User: The target is the MyTH4 domain of human unconventional myosin-XV: MLTVPLRTPLTQLPAEHHAEAVSIFKLILRFMGDPHLHGARENIFGNYIVQKGLAVPELRDEILAQLANQVWHNHNAHNAERGWLLLAACLSGFAPSPCFNKYLLKFVSDYGRNGFQAVCQHRLMQAMGRAQQQGSGAARTLPPTQLEWTATY

The starting design is a 92-residue minibinder: GDGDDDDEFDPEKSLEYLKSNGIPESAAKEVVAAAAQHPGLAKKIFDGLKELYKEYPDAQDFLVIAYIEDGKLAYLIVDIQTDDMDEYTPEQ

Folding the sequences together gives this model.
Amino acid sequence: MLTVPLRTPLTQLPAEHHAEAVSIFKLILRFMGDPHLHGARENIFGNYIVQKGLAVPELRDEILAQLANQVWHNHNAHNAERGWLLLAACLSGFAPSPCFNKYLLKFVSDYGRNGFQAVCQHRLMQAMGRAQQQGSGAARTLPPTQLEWTATY
Amino acid sequence: GDGDDDDEFDPEKSLEYLKSNGIPESAAKEVVAAAAQHPGLAKKIFDGLKELYKEYPDAQDFLVIAYIEDGKLAYLIVDIQTDDMDEYTPEQ
């Protein structure tokens, strides 16, 4: 877990995406730690982050890696739970690349708690299945609905 | 549909409309995506965004997210550098 802003991406990204990866990390930290994000506003802000991965396939592994990094060994239970919630929301919309699939599945299986293990495993398996059937870029057009966010709990 | 304003939401036209009105392309894309969830309100969403940038020219330095609360259009203005978040509600 990082407590300071990223200066460079966690994954190998084209240089044109480096600034956005740094900005996304700040947004992830804000989502996880901002006490003003609850109810509908939580989902609105979270869906902005999800939409980045839906729109820019090159950022998908980075977003997922940043979330995994922030929940790993995070001793703030509430902050970590919000990170898991956002990870689950991302996985409803898009999959990691084939190179990252197995590592993320192991991470979720080893560290998922409070129902997020099962939710993230299920969504990751579904997303991998869609990618196998429809191509590696397969993703939803729109981020999760309010109902889907609520159903994650 | 048969009604021009009631049934039709065209993302490409909407994006060009917002860009031609000085809205940054990234913000325009995000607002068009939000309008897809509420196509009957797309014109109000876009007009409200134009008014926001006129009243708050510095908003181009912040993240701006459109949403519906209690049937009313509003915008989150997010300062990425701090924990500050503010709301803007245009006249409707």

How does it sit on the target?

Advisor: Its placement is uncertain, so no starting contacts can be assigned. All structures here are modeled, and every effect on binding is a prediction rather than a measurement.

User: What does p.Asp79Glu do in the first round?

Advisor: It ranks worse, so the starting design stays. This binder loop residue keeps its charge and grows by one methylene. Neither version has a reliable placement, so contacts cannot explain the drop.

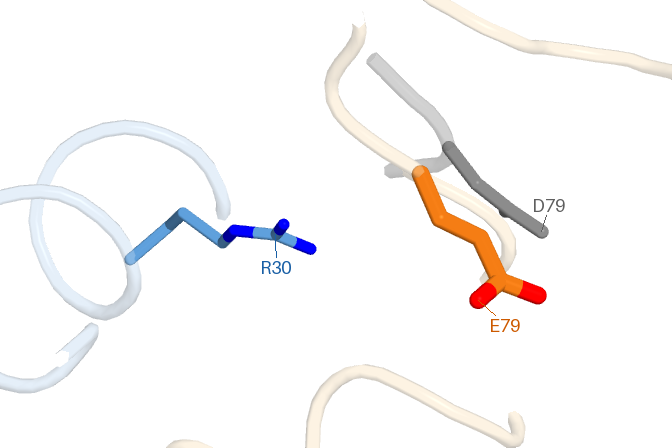
Replacement p.Asp79Glu near target Arg30, with the old side chain gray, the new one orange and the target blue. Each close-up shows one of several predicted models, with close polar atoms joined by dashes; the discussion ignores those that don't recur across predictions.

User: And p.Asp79Trp/p.Thr82Tyr?

Advisor: Computed binding goes down, and the pair is dropped. Two small polar loop residues become bulky aromatics, removing a negative charge. The placement remains uncertain, and neither replacement can be blamed alone.

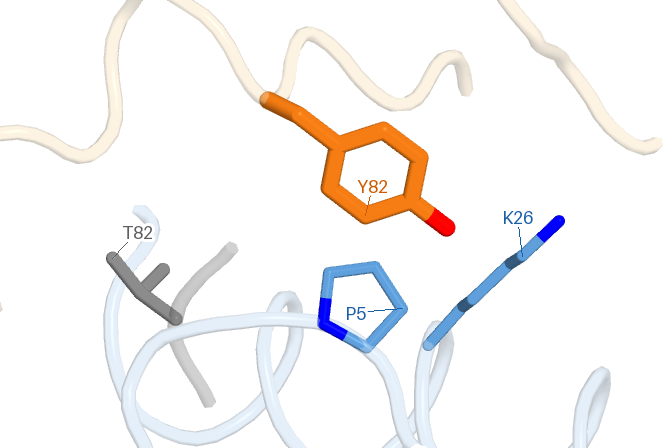
Replacement p.Thr82Tyr with target Pro5 and Lys26, the old binder overlaid on the new pose.

User: What about p.Ala34Phe/p.Gln81Asp?

Advisor: Predicted binding is improved, making this the best design so far. The binder now has a defined pose, in which its loop residue Asp81 forms a salt bridge with target Lys26, something neutral glutamine cannot do. Phe34, in the binder's second helix, makes no lasting target contact. The bridge is a plausible cause, but the two replacements are not tested separately.

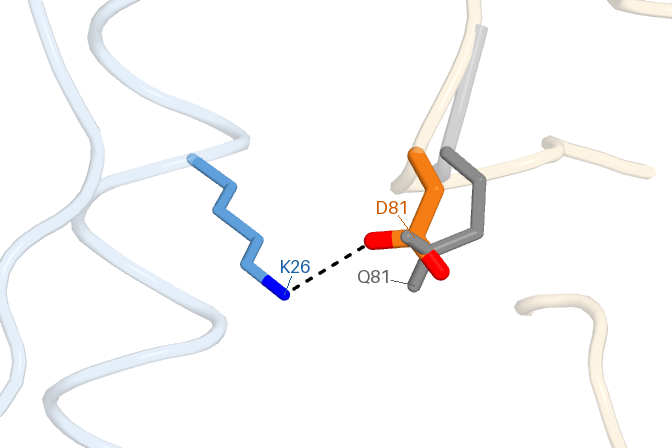
Replacement p.Gln81Asp beside target Lys26.

User: How does p.Gln37Leu/p.Leu63Val compare with that?

Advisor: It ranks about the same and is not kept. In the binder's second helix, Leu37 touches target Pro143 as well as Leu142, which glutamine already reaches. On the first strand, the smaller Val63 retains target Tyr48 but loses Leu27. The gain and loss may offset each other.

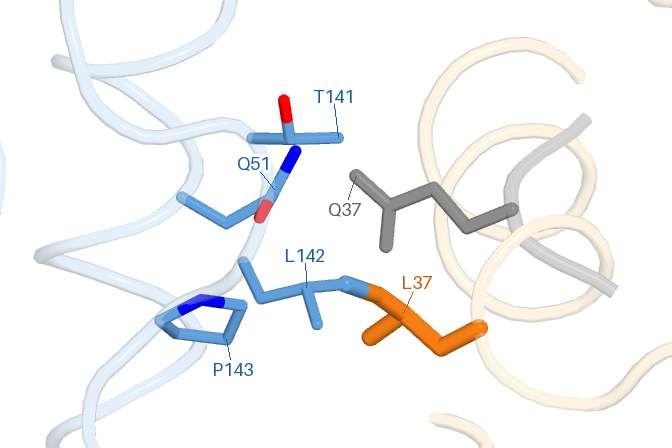
Replacement p.Gln37Leu with target Gln51, Thr141, Leu142 and Pro143.

User: What happens with p.Asp81Glu?

Advisor: Predicted binding is essentially unchanged, so Asp81 stays. Either acid pairs with target Lys26, suggesting that charge matters more than length here. Binder Asp79 and Thr82 lose backbone hydrogen bonds to target Arg30, while packing appears against target Pro143 and Arg41.

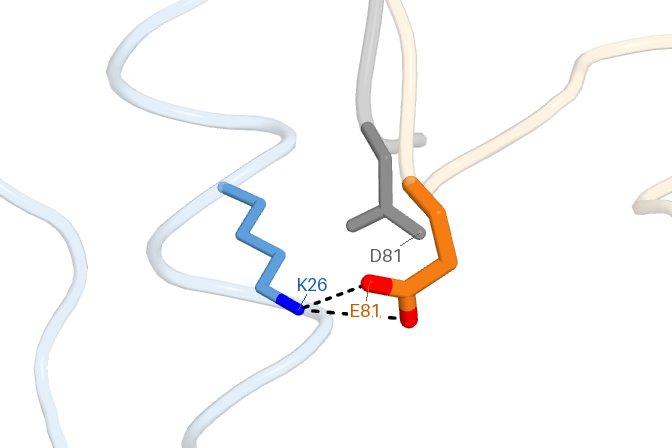
Replacement p.Asp81Glu beside target Lys26.

User: And p.Leu63Tyr?

Advisor: This is predicted to diminish binding, and leucine remains. On the binder's first strand, Leu63 rests against target Leu27 and Tyr48. Tyrosine keeps Tyr48, trades Leu27 for Ile44 and hydrogen-bonds to target Gln51. The binder shifts, and its Glu30 loses a salt bridge to target Lys52, so the ring may be too large for the original arrangement.

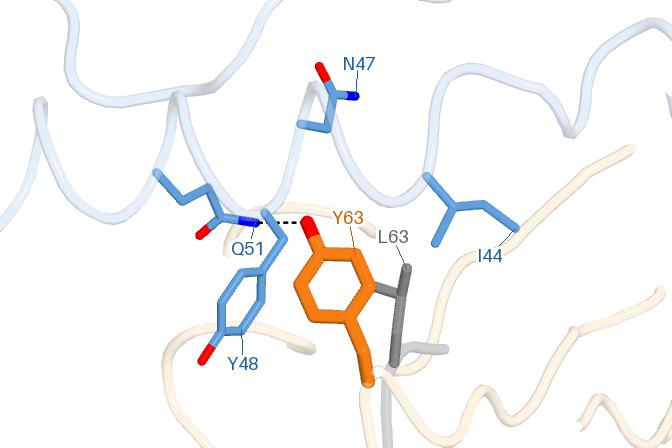
Replacement p.Leu63Tyr with target Ile44, Asn47, Tyr48 and Gln51, the old binder overlaid on the new pose.

User: What does p.Glu30Asp do?

Advisor: Computed binding goes up, and the replacement is carried forward. This acid in the binder's second helix keeps its salt bridge to target Lys52 and now both hydrogen-bonds to and lies against target Tyr48. Binder Ile80 also gains target Leu27. The shorter side chain may seat the helix more favorably, despite the nearby negative charge of target Glu20.

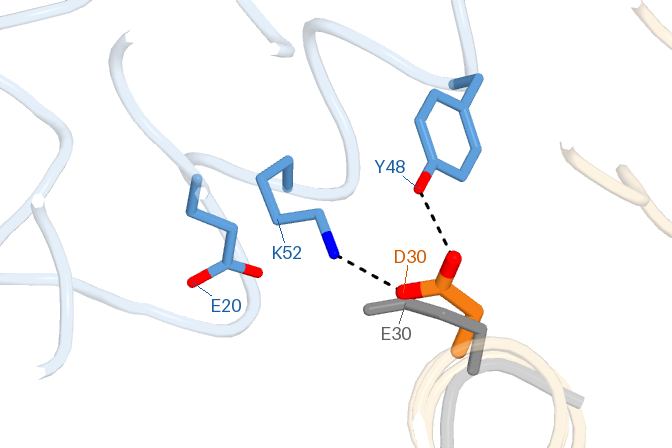
Replacement p.Glu30Asp among target Glu20, Tyr48 and Lys52.

User: How about p.Asp30Glu/p.Asp47Glu?

Advisor: The pair ranks far worse and is set aside. Binder Glu30 retains the bonds to target Tyr48 and Lys52 but stops packing against the ring, and contacts with target Leu142 and Leu27 disappear elsewhere. Position 47, in the binder's third helix, has no consistent target contact either way. That makes position 30 the likelier cause, though this round does not isolate it.

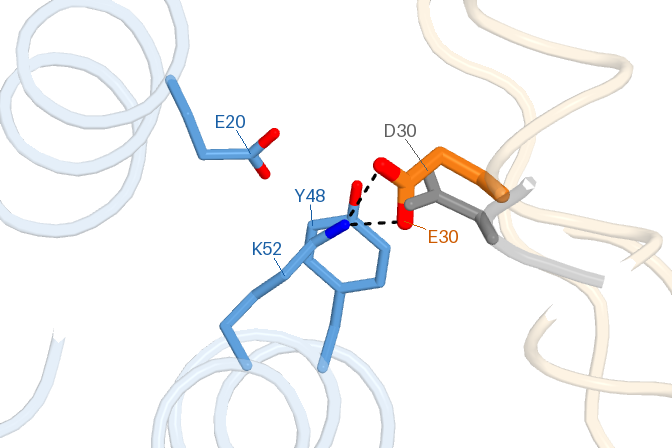
Replacement p.Asp30Glu with target Glu20, Tyr48 and Lys52.

User: And p.Asp84Glu?

Advisor: It is predicted to boost binding and joins the best design so far. Either loop residue hydrogen-bonds to target Arg30 through its backbone, so the local contact does not explain the gain. The benefit may be indirect, since binder Leu76 now meets target Ile44, and binder Met85 meets target Phe45.

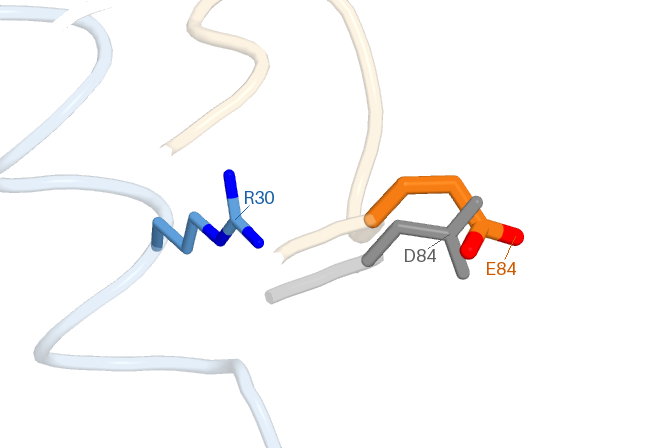
Replacement p.Asp84Glu beside target Arg30.

User: What comes of p.His38Gln?

Advisor: Predicted binding is sharply reduced, so histidine stays. Neither residue holds a target contact from this binder loop, yet the pose moves and packing against target Ile44, Lys26 and Phe45 is lost. Histidine may support the binder's own shape, although the contacts do not show how.

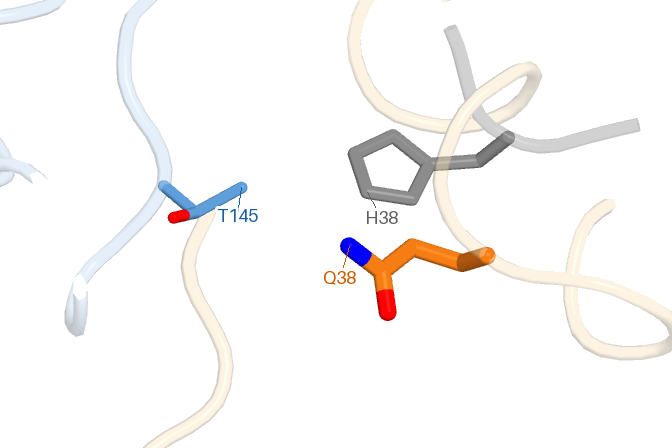
Replacement p.His38Gln with target Thr145.

User: What about p.Asp30Glu alone?

Advisor: Computed binding goes down steeply, and Asp30 is retained. Glutamate still bonds to target Tyr48 and Lys52, and it approaches target Glu20, as aspartate also does in some models. Elsewhere, contacts with target Arg41 appear, while binder Ile80 loses target Lys26 and binder Met85 loses target Phe45. The extra length probably disturbs how the wider interface sits.

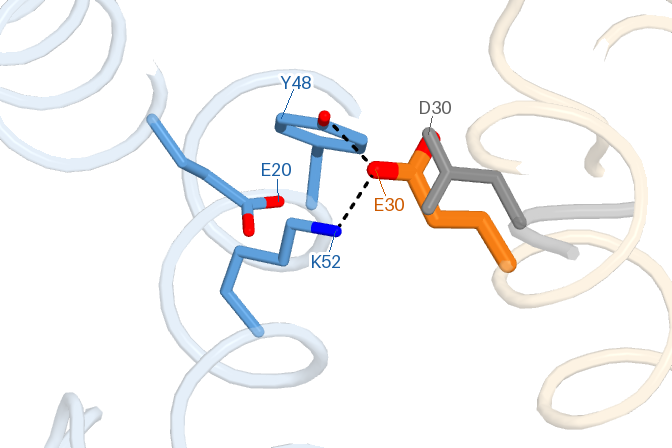
Replacement p.Asp30Glu among target Glu20, Tyr48 and Lys52.

User: And p.Asp83Glu?

Advisor: It ranks worse and is discarded. The binder loop keeps its backbone hydrogen bond to target Arg30, but the longer acid now presses against target Asp34. Repulsion between those negative charges is a reasonable explanation.

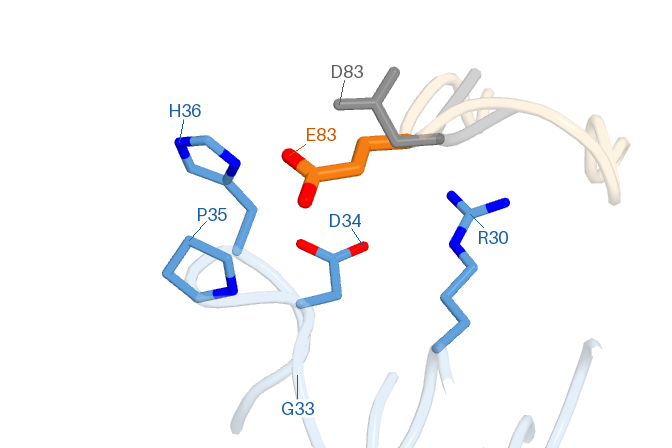
Replacement p.Asp83Glu with target Arg30, Asp34 and neighboring residues.

User: How does p.Met85Trp fare?

Advisor: Predicted binding is reduced, leaving methionine in place. From the binder's third strand, Met85 lies against target Phe45, whereas tryptophan meets target Arg41 instead. Binder Ile80 also loses target Ser23 and Leu27. A flexible chain seems to fit beside Phe45 better than a broad, rigid ring system.

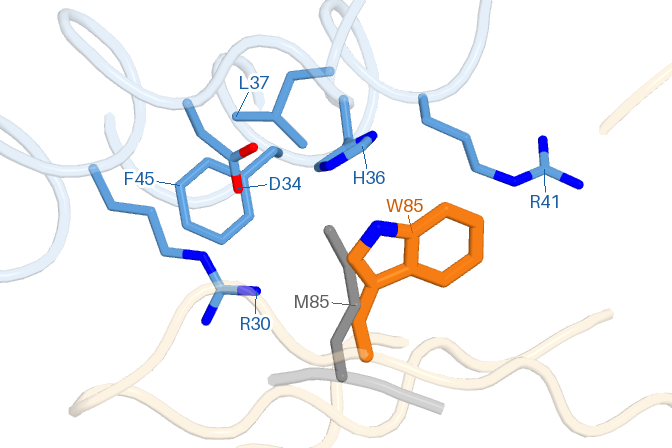
Replacement p.Met85Trp with target residues including Leu37, Arg41 and Phe45.

User: What about p.Asp30Glu/p.Asp83Asn?

Advisor: This ranks far worse, and neither is kept. Binder Asn83 preserves the backbone bond to target Arg30 and touches target Asp34 without a charge. Binder Glu30 keeps its partners and nears target Glu20, while binder Glu87 loses its salt bridge to target Arg41. Since p.Asp30Glu alone causes a large drop, the effect of asparagine is unresolved.

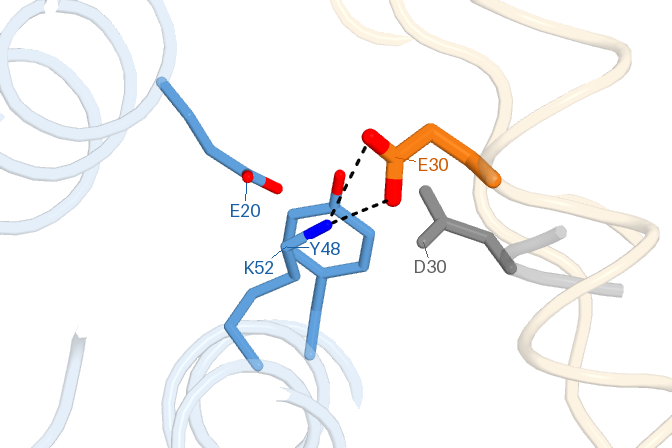
Replacement p.Asp30Glu beside target Glu20, Tyr48 and Lys52.

User: And p.Ile65Phe?

Advisor: It is predicted to diminish binding greatly, so isoleucine stays. Both residues touch target Tyr48 from the binder's first strand, but with phenylalanine the pose changes and binder Asp30 loses its hold on target Tyr48 and Lys52. The added bulk probably displaces that neighboring cluster.

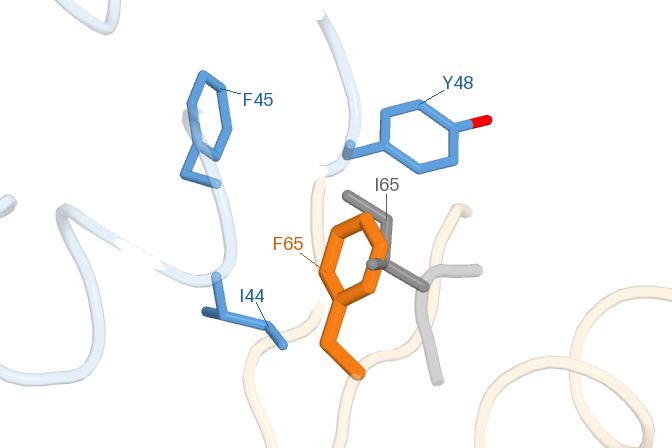
Replacement p.Ile65Phe with target Ile44, Phe45 and Tyr48.

User: What does p.Ile80Leu do?

Advisor: It ranks better and becomes the best design so far. Both isomers reach from a binder loop to target Ser23, Lys26 and Leu27, so the contacts leave the gain unexplained. Leucine branches farther from the backbone and may fit this helical surface more comfortably.

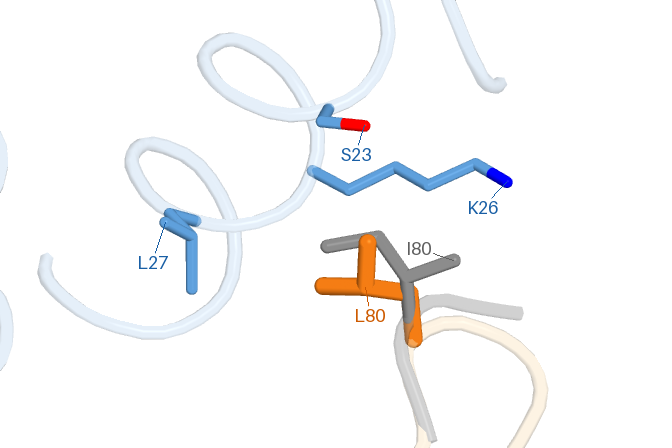
Replacement p.Ile80Leu with target Ser23, Lys26 and Leu27.

User: And p.Glu51Ala/p.Phe62Asn?

Advisor: Computed binding stays about level, and the pair is not adopted. Binder positions 51, in the third helix, and 62, in a loop, make no persistent target contact before or after, which may explain the tolerance. Hydrogen bonds appear elsewhere, to the backbone of target Thr141 and to target Arg30, without evident benefit.

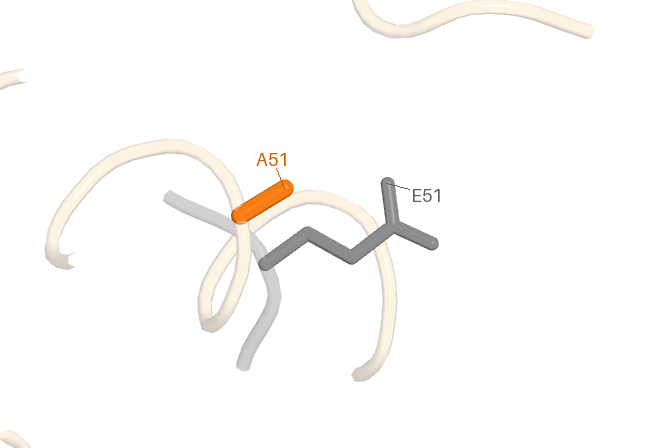
Replacement p.Glu51Ala, with no target residue close enough to draw.

User: Which design is best overall?

Advisor: The one carrying p.Glu30Asp/p.Ala34Phe/p.Ile80Leu/p.Gln81Asp/p.Asp84Glu ranks far better than the start and has a confidently predicted interface.

Its sequence is: GDGDDDDEFDPEKSLEYLKSNGIPESAAKDVVAFAAQHPGLAKKIFDGLKELYKEYPDAQDFLVIAYIEDGKLAYLIVDLDTDEMDEYTPEQ

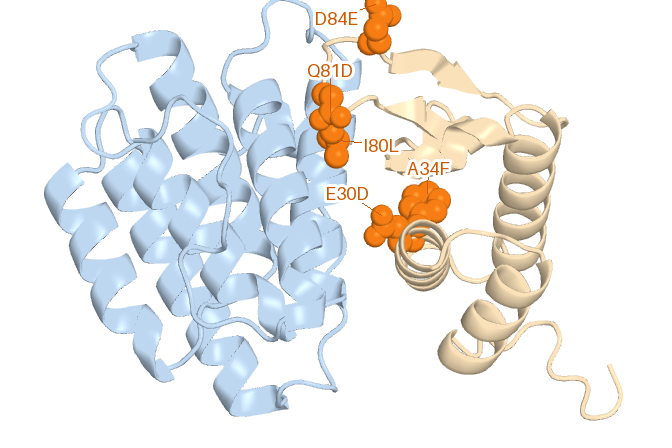
The final complex, with the target pale blue, the binder pale orange and side chains that differ from the start as orange spheres.

User: What does this target want from a binder?

Advisor: The predictions favor medium-sized nonpolar side chains across the target's helices. Binder Leu63 and Ile65 cover target Tyr48, binder Ile65, Leu76, Val78 and Met85 gather around target Phe45, and binder Tyr67 and Leu76 meet target Ile44. At binder position 80, leucine is preferred to isoleucine against target Ser23, Lys26 and Leu27.

Around that core, they favor acids facing the target's positive residues: the short Asp30 for target Lys52, either acid at 81 for target Lys26, and Glu69 and Glu87 for target Arg41. The binder backbone at 79, 82 and 83 holds target Arg30. Binder His38 and Glu84 are also favored, apparently indirectly, while the contribution of Phe34 is unknown.

They disfavor aromatic replacements at binder positions 63, 65 and 85, glutamine at 38, and lengthening aspartate to glutamate at 79, 83 and especially 30.